Interviewer: The target is a DUF4258 domain-containing protein from Lachnospiraceae.

Target sequence: MEIVDLIVGRLHETIRNGEIGLDYTFDCNREKNKSFDREYNLSISKKEEILLKLEREHYVKSEESMNKEHINDTVHIFKINEKLMPRYDELADYRLVCIYIKVTWPEGKEPMFIISFHEDEEI

Starting nanobody, numbered sequentially: QVQLQESGGGLVQPGGSLRLSCAASGSTPRFFVMGWYRQAPGKQRELVAAIFGTTYTKYADSVKGRFTISRDNAKNTVYLQMNSLKPEDTAVYYCTALGLGYPGLYWGQGTQVTVSS

In silico complex, binder last:
Amino acid sequence: MEIVDLIVGRLHETIRNGEIGLDYTFDCNREKNKSFDREYNLSISKKEEILLKLEREHYVKSEESMNKEHINDTVHIFKINEKLMPRYDELADYRLVCIYIKVTWPEGKEPMFIISFHEDEEI
Amino acid sequence: QVQLQESGGGLVQPGGSLRLSCAASGSTPRFFVMGWYRQAPGKQRELVAAIFGTTYTKYADSVKGRFTISRDNAKNTVYLQMNSLKPEDTAVYYCTALGLGYPGLYWGQGTQVTVSS
């Protein structure tokens, strides 16, 4: 077990043992998050399921937040590929989607914020 | 360049106490996790304790209740208070930190702790 595995472990513990709105929350006001939810008809429980699949190999990096609401917070970035069904796809085929996930724990404070949960725009 | 420097290791009798310190030097980023690993001869390196920020801590089962990790809010310094030491705690103790960027992982050179009568 390496120290980076502890980031993933804390994330899993928060989702498994916490309550939404108290221990963690999704930022549902960001347009990229909202449009991603609509495009793939994502429920909160589906997003939680995907978060619980995160492992070390999905961790990208940590950096300082550029968001004015989270100034000086450290954000942790993950990418994971998931097969998702587009809401309006006439062919009704699953699409392999790379999901960009950004989370933070403000210094010593709950809740954990899932700042980003949307399709990775590139690369 | 970031360097992590451990101090406070040494020889102690069973039941004794030691306090390890680890300070970062150089042009250091803010570390969001700091911790301690140890490696005994012939064994794999194992996590002893980690602290996220100043309040969220994790411990190996073998040290819970005996060891306490803490961190100075104003400094990139982490401490390990080791009480009720046992011969099984004999190892080289390494400071480690996770900071910004990729891979963002830093290691100290280690300090020897020997618990022996």

Designer: Every structure and change in binding described here is a prediction, not a measurement.

Interviewer: The first trial is Gly35Ser in the binder's CDR1, where glycine just grazes target Ile3. What happens?

Designer: The predicted effect is negative, and the complex cannot be modelled reliably. There may be little room for a side chain beside Ile3.

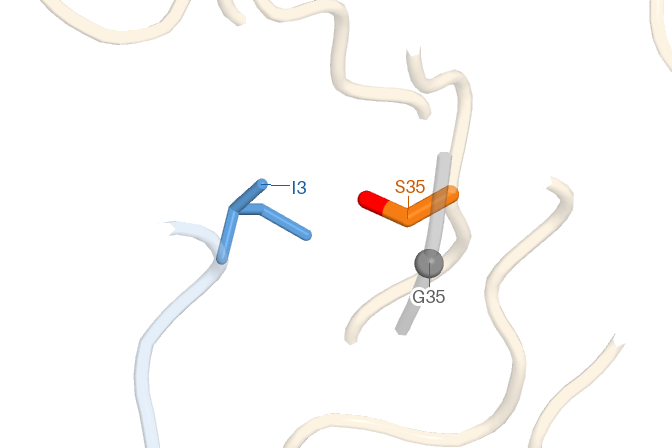
Gly35Ser beside target Ile3, with the old side chain gray, the new one orange and target residues blue. These views use one predicted model apiece and draw its polar contacts as dashes; some don't hold up in repeat predictions, and the text doesn't count them.

Interviewer: Next is Phe52Asp in CDR2. The phenylalanine rests against Leu6, Ile7 and Arg10 on the target's helix.

Designer: This ranks higher and becomes the best design so far. The pose shifts, and the aspartate keeps contact with Leu6 while forming a salt bridge with Arg10. Binder Val33 now reaches Ile7. Pairing the arginine's charge probably outweighs losing the ring.

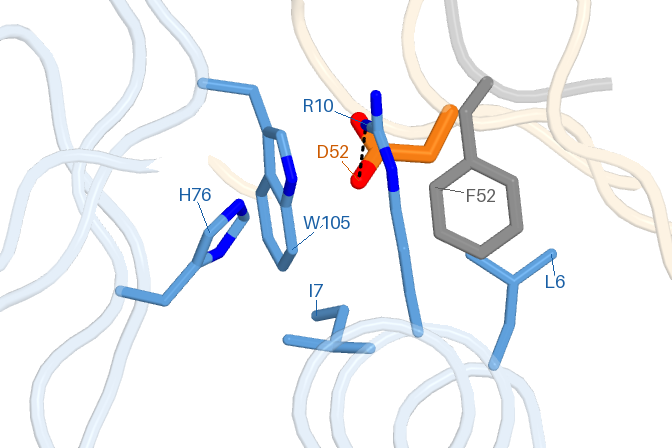
Phe52Asp with target Leu6, Ile7, Arg10, His76 and Trp105.

Interviewer: What about Leu98Pro in CDR3, where leucine lies against target Ile3 and Ile7?

Designer: It is a poorer predicted binder, with no dependable pose. Proline may disturb the backbone where CDR3 begins, and it lacks leucine's reach.

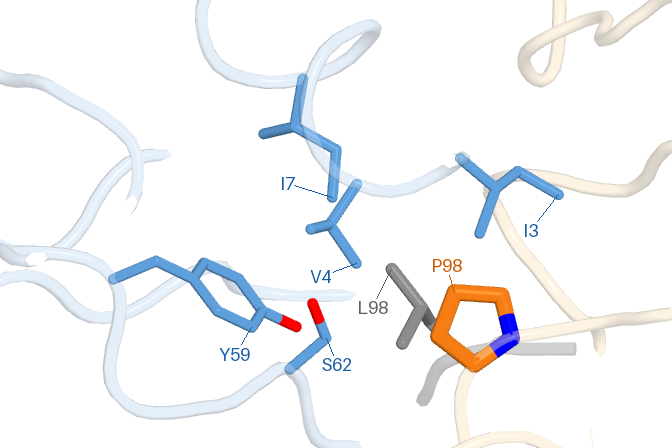
Leu98Pro with target Ile3, Val4, Ile7, Tyr59 and Ser62.

Interviewer: And Leu105Pro, further along CDR3? That leucine contacts target Ile3.

Designer: The calculation disfavors it and gives no trustworthy arrangement of the complex. Proline could both uncover Ile3 and distort the loop.

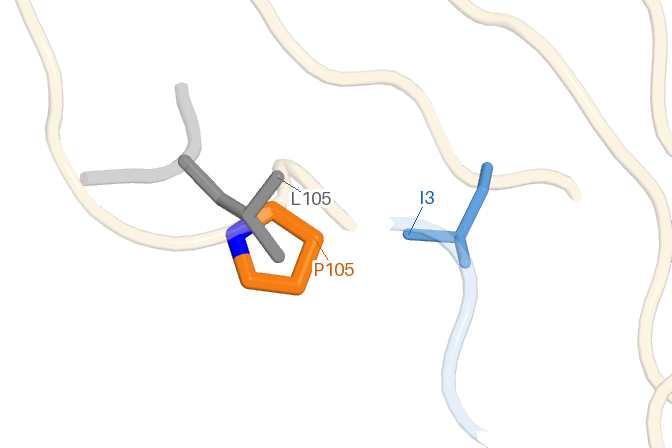
Leu105Pro beside target Ile3.

Interviewer: In CDR1, binder Phe32 hydrogen-bonds through its backbone to target Thr74. What does Phe32Tyr do?

Designer: It ranks about the same, so phenylalanine stays. Tyrosine touches target Ile7, Thr74 and His76 and hydrogen-bonds to His76. Other contacts come and go, including the loss of binder Asp52's contact with target Leu6, so the changes may cancel.

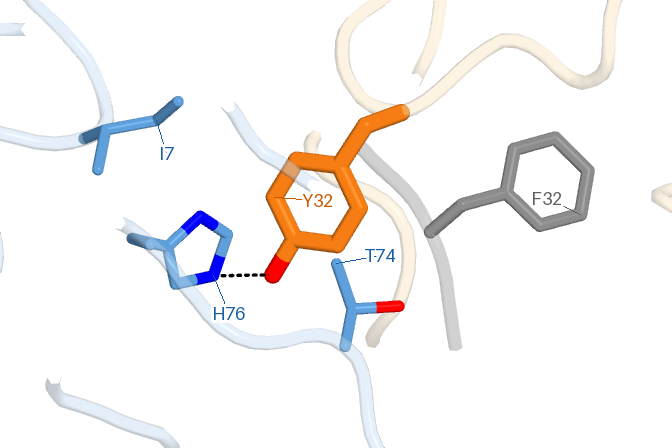
Phe32Tyr with target Ile7, Thr74 and His76.

Interviewer: Then comes Lys58Leu in CDR2, with the lysine lying against target Met1 and Leu6.

Designer: This is expected to enhance affinity, and it is carried forward. Leucine retains those contacts and adds target Asp5, while binder Tyr56 gains a hydrogen bond to the backbone of target Gly9. A nonpolar side chain probably suits methionine and leucine neighbors better than a charged one.

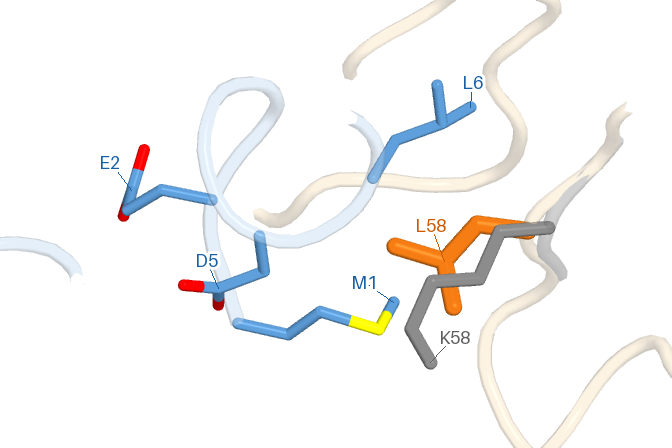
Lys58Leu with target Met1, Glu2, Asp5 and Leu6.

Interviewer: How does Gly99Ala fare? This CDR3 glycine only brushes Ser62 on a target strand.

Designer: It ranks lower. Alanine brushes Ser62 too, and binder Phe32 and Val33 even gain contacts, so the contacts don't explain it. The loop may need a backbone shape that glycine adopts most easily.

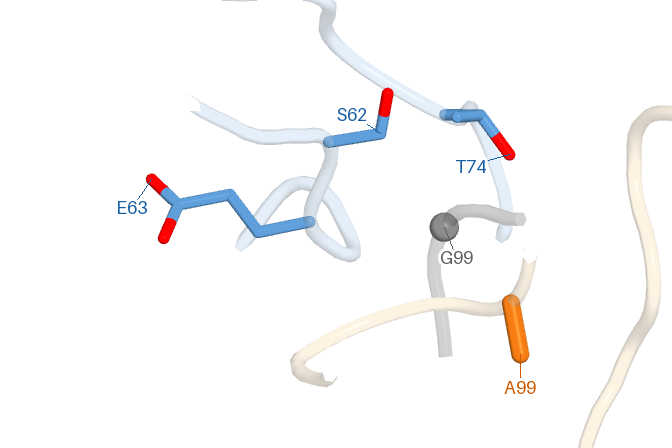
Gly99Ala with target Ser62, Glu63 and Thr74.

Interviewer: Back in CDR1, Gly35Asp replaces the glycine that grazes target Ile3.

Designer: The predicted effect is strongly negative, and no reliable pose emerges. As with serine, crowding is plausible, with the added cost of burying a charge beside a hydrophobic residue.

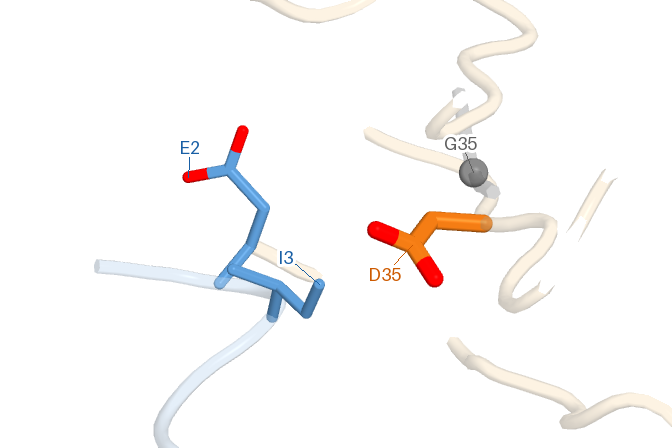
Gly35Asp with target Glu2 and Ile3.

Interviewer: The next trial combines Pro29Asn in CDR1 with Leu100Val in CDR3. The proline contacts target Glu64, and the leucine lightly touches target Ser62.

Designer: The pair is favored by the calculation and makes the new best design so far. Asparagine only skims target Asn72, and valine has no lasting contact. However, binder Thr28 now hydrogen-bonds to Asn72, and the backbone of binder Gly99 to target Thr74. The loops may settle better, though neither mutation can be credited alone.

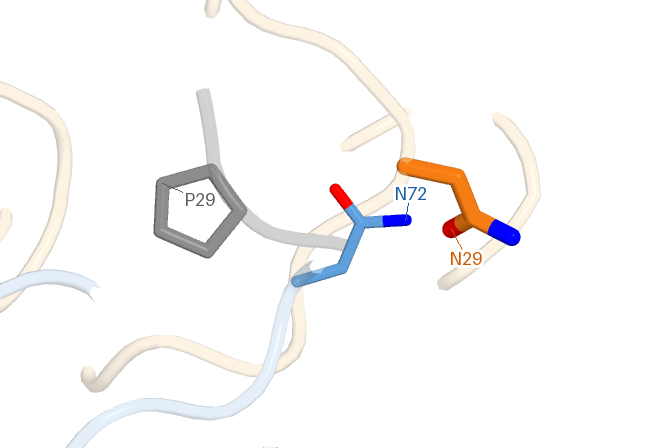
Pro29Asn near target Asn72, with the old binder laid onto the new pose.

Interviewer: With binder Gly99 making that backbone bond to target Thr74, what does Gly99Tyr do?

Designer: It is a much poorer predicted binder. Tyrosine finds no stable partner, and the bonds to target Thr74 and Asn72 disappear. Together with the alanine result, this suggests the loop tolerates a side chain here poorly.

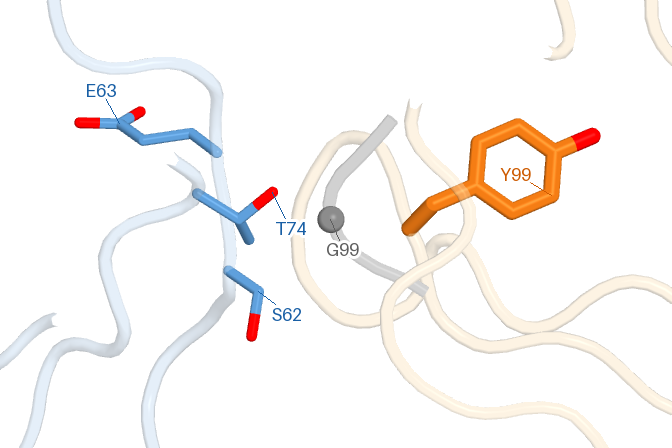
Gly99Tyr with target Ser62, Glu63 and Thr74.

Interviewer: Now Tyr56Phe in CDR2 comes with Gly99Ser, Pro103Asp and Leu105Phe in CDR3. The tyrosine lies along target Leu6, Gly9 and Arg10, hydrogen-bonding to Glu13 and the helix backbone. Glycine bonds to target Thr74, proline touches Lys61, and leucine touches Ile3.

Designer: The combination ranks far lower. The pose shifts, and binder Phe56 keeps the packing but loses the hydrogen bonds. Serine and aspartate make no sustained contact, while binder Phe105 touches target Ile3 and Val4. Losing the hydroxyl and the glycine could both matter, but their effects cannot be separated.

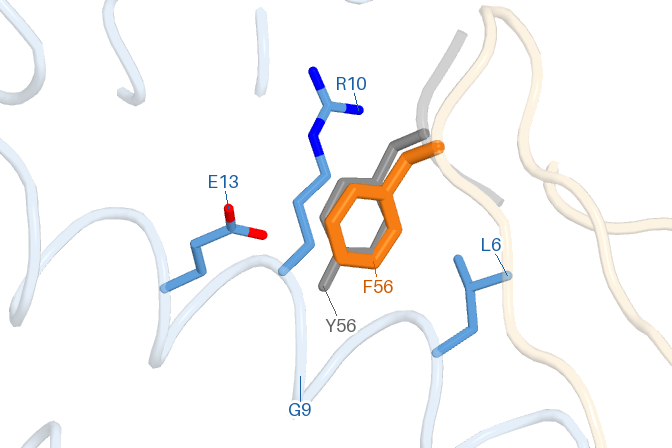
Tyr56Phe with target Leu6, Gly9, Arg10 and Glu13.

Interviewer: What about Arg30Lys and Phe32Pro in CDR1, together with Thr54Asp and Thr55Gly in CDR2? Arginine and phenylalanine just skim target Asn72 and Thr74, respectively. Binder Thr54 touches target Gly108 and Lys109, bonding to the Gly108 backbone, and binder Thr55 has no regular partner.

Designer: The predicted effect is positive, and this is now the best design so far. Lysine forms a salt bridge with target Glu64, and aspartate joins binder Asp52 in pairing with target Arg10. Proline sits against Thr74, while glycine makes no lasting contact. The charge pairs are a likely explanation, though no mutation is isolated.

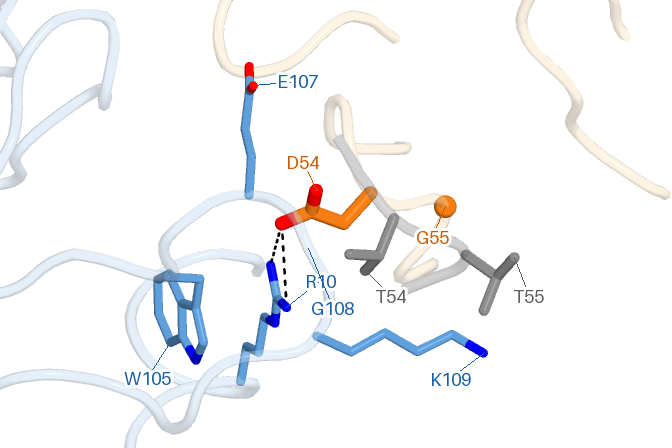
Thr54Asp and Thr55Gly with target Arg10, Trp105, Glu107, Gly108 and Lys109.

Interviewer: Another trial joins Tyr56Phe, Leu58Arg, Tyr59Trp and Leu98Met. Binder Tyr56 contacts target Leu6, Arg10 and Glu13, hydrogen-bonding to the last, and Leu58 covers target Met1, Asp5 and Leu6. Binder Tyr59 brushes target Met1, and Leu98 brushes the target's Ile7, Tyr59 and Ser62.

Designer: This is expected to reduce affinity sharply. Phenylalanine retains only Arg10 and arginine only Leu6. Tryptophan still brushes Met1, and methionine meets target Val4, Ile7 and Tyr59. The thinner grip of CDR2 on the helix may be responsible, but the blame cannot be assigned.

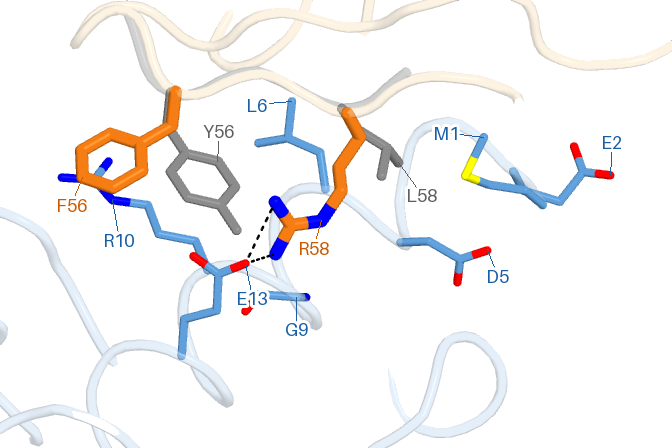
Tyr56Phe and Leu58Arg with target Met1, Glu2, Asp5, Leu6, Gly9, Arg10 and Glu13.

Interviewer: Next are Val33Trp, Ile51Leu, Val100Arg and Leu105Met. Binder Val33 nestles against target Ile3, Leu6 and Ile7, and Ile51 grazes Leu6. Binder Val100 now contacts target Glu63, and Leu105 contacts Ile3.

Designer: The calculation strongly disfavors this set and cannot place the binder with confidence. Tryptophan may be too large for valine's place against the helix, although the other mutations could contribute.

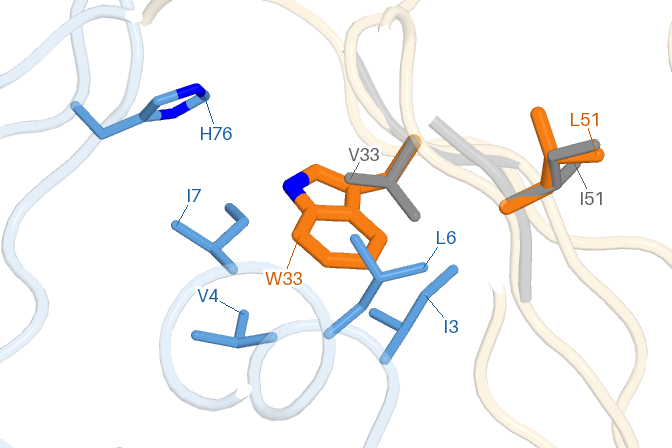
Val33Trp and Ile51Leu, laid onto the earlier design's pose, with target Ile3, Val4, Leu6, Ile7 and His76.

Interviewer: And Lys30Arg, Val33Asp, Asp52Glu and Asp54Ser together? The lysine pairs with target Glu64, the valine sits among target Ile3, Leu6 and Ile7, and both aspartates pair with target Arg10.

Designer: That variant ranks much lower, with no credible pose. It puts a charge against the hydrophobic patch while altering every residue in those salt bridges, and either could be costly.

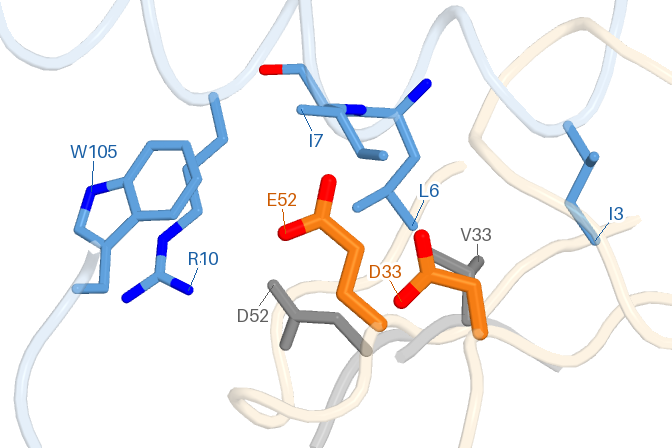
Val33Asp and Asp52Glu, laid onto the earlier design's pose, with target Ile3, Leu6, Ile7, Arg10 and Trp105.

Interviewer: What does Leu98Arg do alone? This CDR3 leucine lightly touches the target's Ile7, Tyr59 and Ser62.

Designer: Its predicted effect is large and negative. Arginine lies against target Tyr59, but binder Val33 loses target Leu6 and binder Thr96 loses target Ile3. A long, charged side chain probably unsettles the hydrophobic packing nearby.

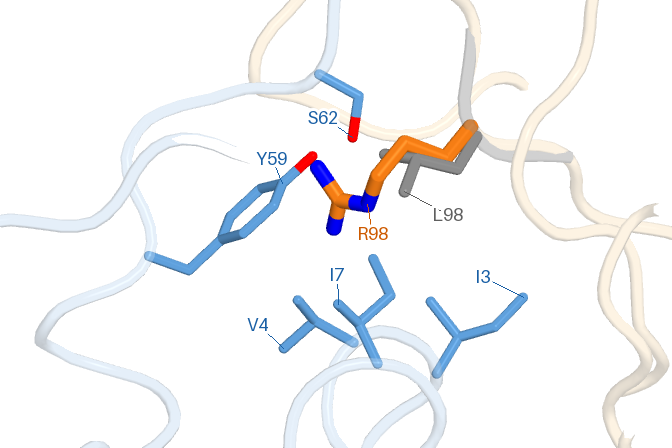
Leu98Arg with target Ile3, Val4, Ile7, Tyr59 and Ser62.

Interviewer: Then there is Gly101Asn in CDR3, where glycine makes a backbone-to-backbone hydrogen bond with target Ser62.

Designer: Predicted binding is essentially unchanged, and glycine stays. Asparagine preserves the bond and adds contact with target Glu63. Because the bond uses the backbone, the side chain may matter little.

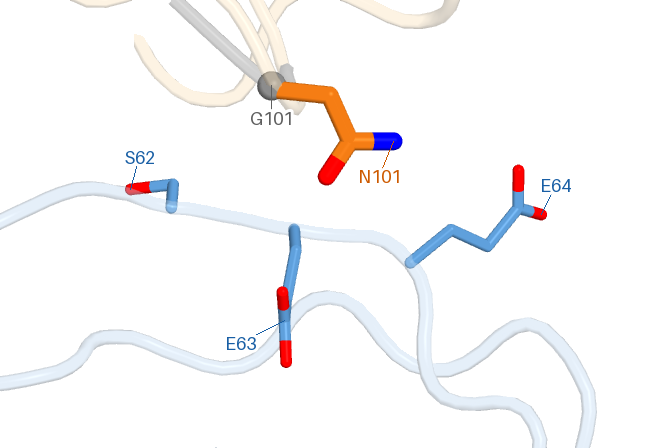
Gly101Asn with target Ser62, Glu63 and Glu64.

Interviewer: How about Tyr56Arg in CDR2? The tyrosine rests on target Leu6, Arg10 and Glu13 and hydrogen-bonds to Glu13.

Designer: It is a poorer predicted binder. Arginine makes a salt bridge with Glu13, but it loses Leu6 and brings positive charge close to Arg10, against which binder Asp54 no longer packs. Repulsion and lost packing likely outweigh the new pair.

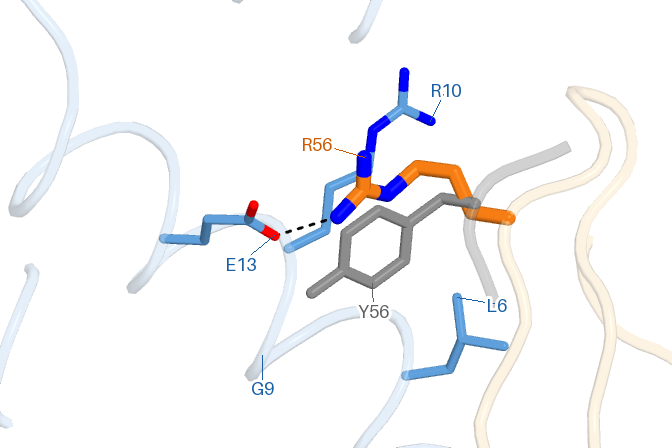
Tyr56Arg with target Leu6, Gly9, Arg10 and Glu13.

Interviewer: Which design is best overall?

Designer: The one carrying Pro29Asn, Arg30Lys, Phe32Pro, Phe52Asp, Thr54Asp, Thr55Gly, Lys58Leu and Leu100Val. It ranks far above the start, and its interface is predicted with confidence.

Final sequence: QVQLQESGGGLVQPGGSLRLSCAASGSTNKFPVMGWYRQAPGKQRELVAAIDGDGYTLYADSVKGRFTISRDNAKNTVYLQMNSLKPEDTAVYYCTALGVGYPGLYWGQGTQVTVSS

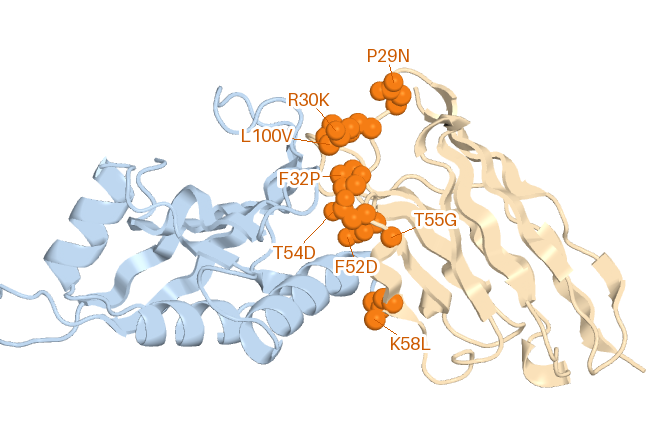
The whole final complex, with the target pale blue, the binder pale orange and side chains that differ from the start as orange spheres.

Interviewer: So what does this target want from a binder?

Designer: The predictions favor nonpolar cover for the target's Met1, Ile3, Leu6 and Ile7, supplied by binder Val33, Leu47, Leu58 and Leu105, with Leu98 alongside. Framework Tyr37 adds hydrogen bonds to target Glu2 and the Ile3 backbone.

Around that patch, they favor matched polar partners: aspartates at binder positions 52 and 54 for target Arg10, tyrosine at 56 for target Glu13, and lysine at 30 for target Glu64. The evidence for 30 and 54 comes only from combined mutations. Binder position 101 holds target Ser62 through its backbone and accepts glycine or asparagine.

The predictions favor keeping glycine at binder positions 35 and 99, and avoiding proline at 98 and 105, arginine at 56 and 98, and, less certainly, bulk or charge at 33.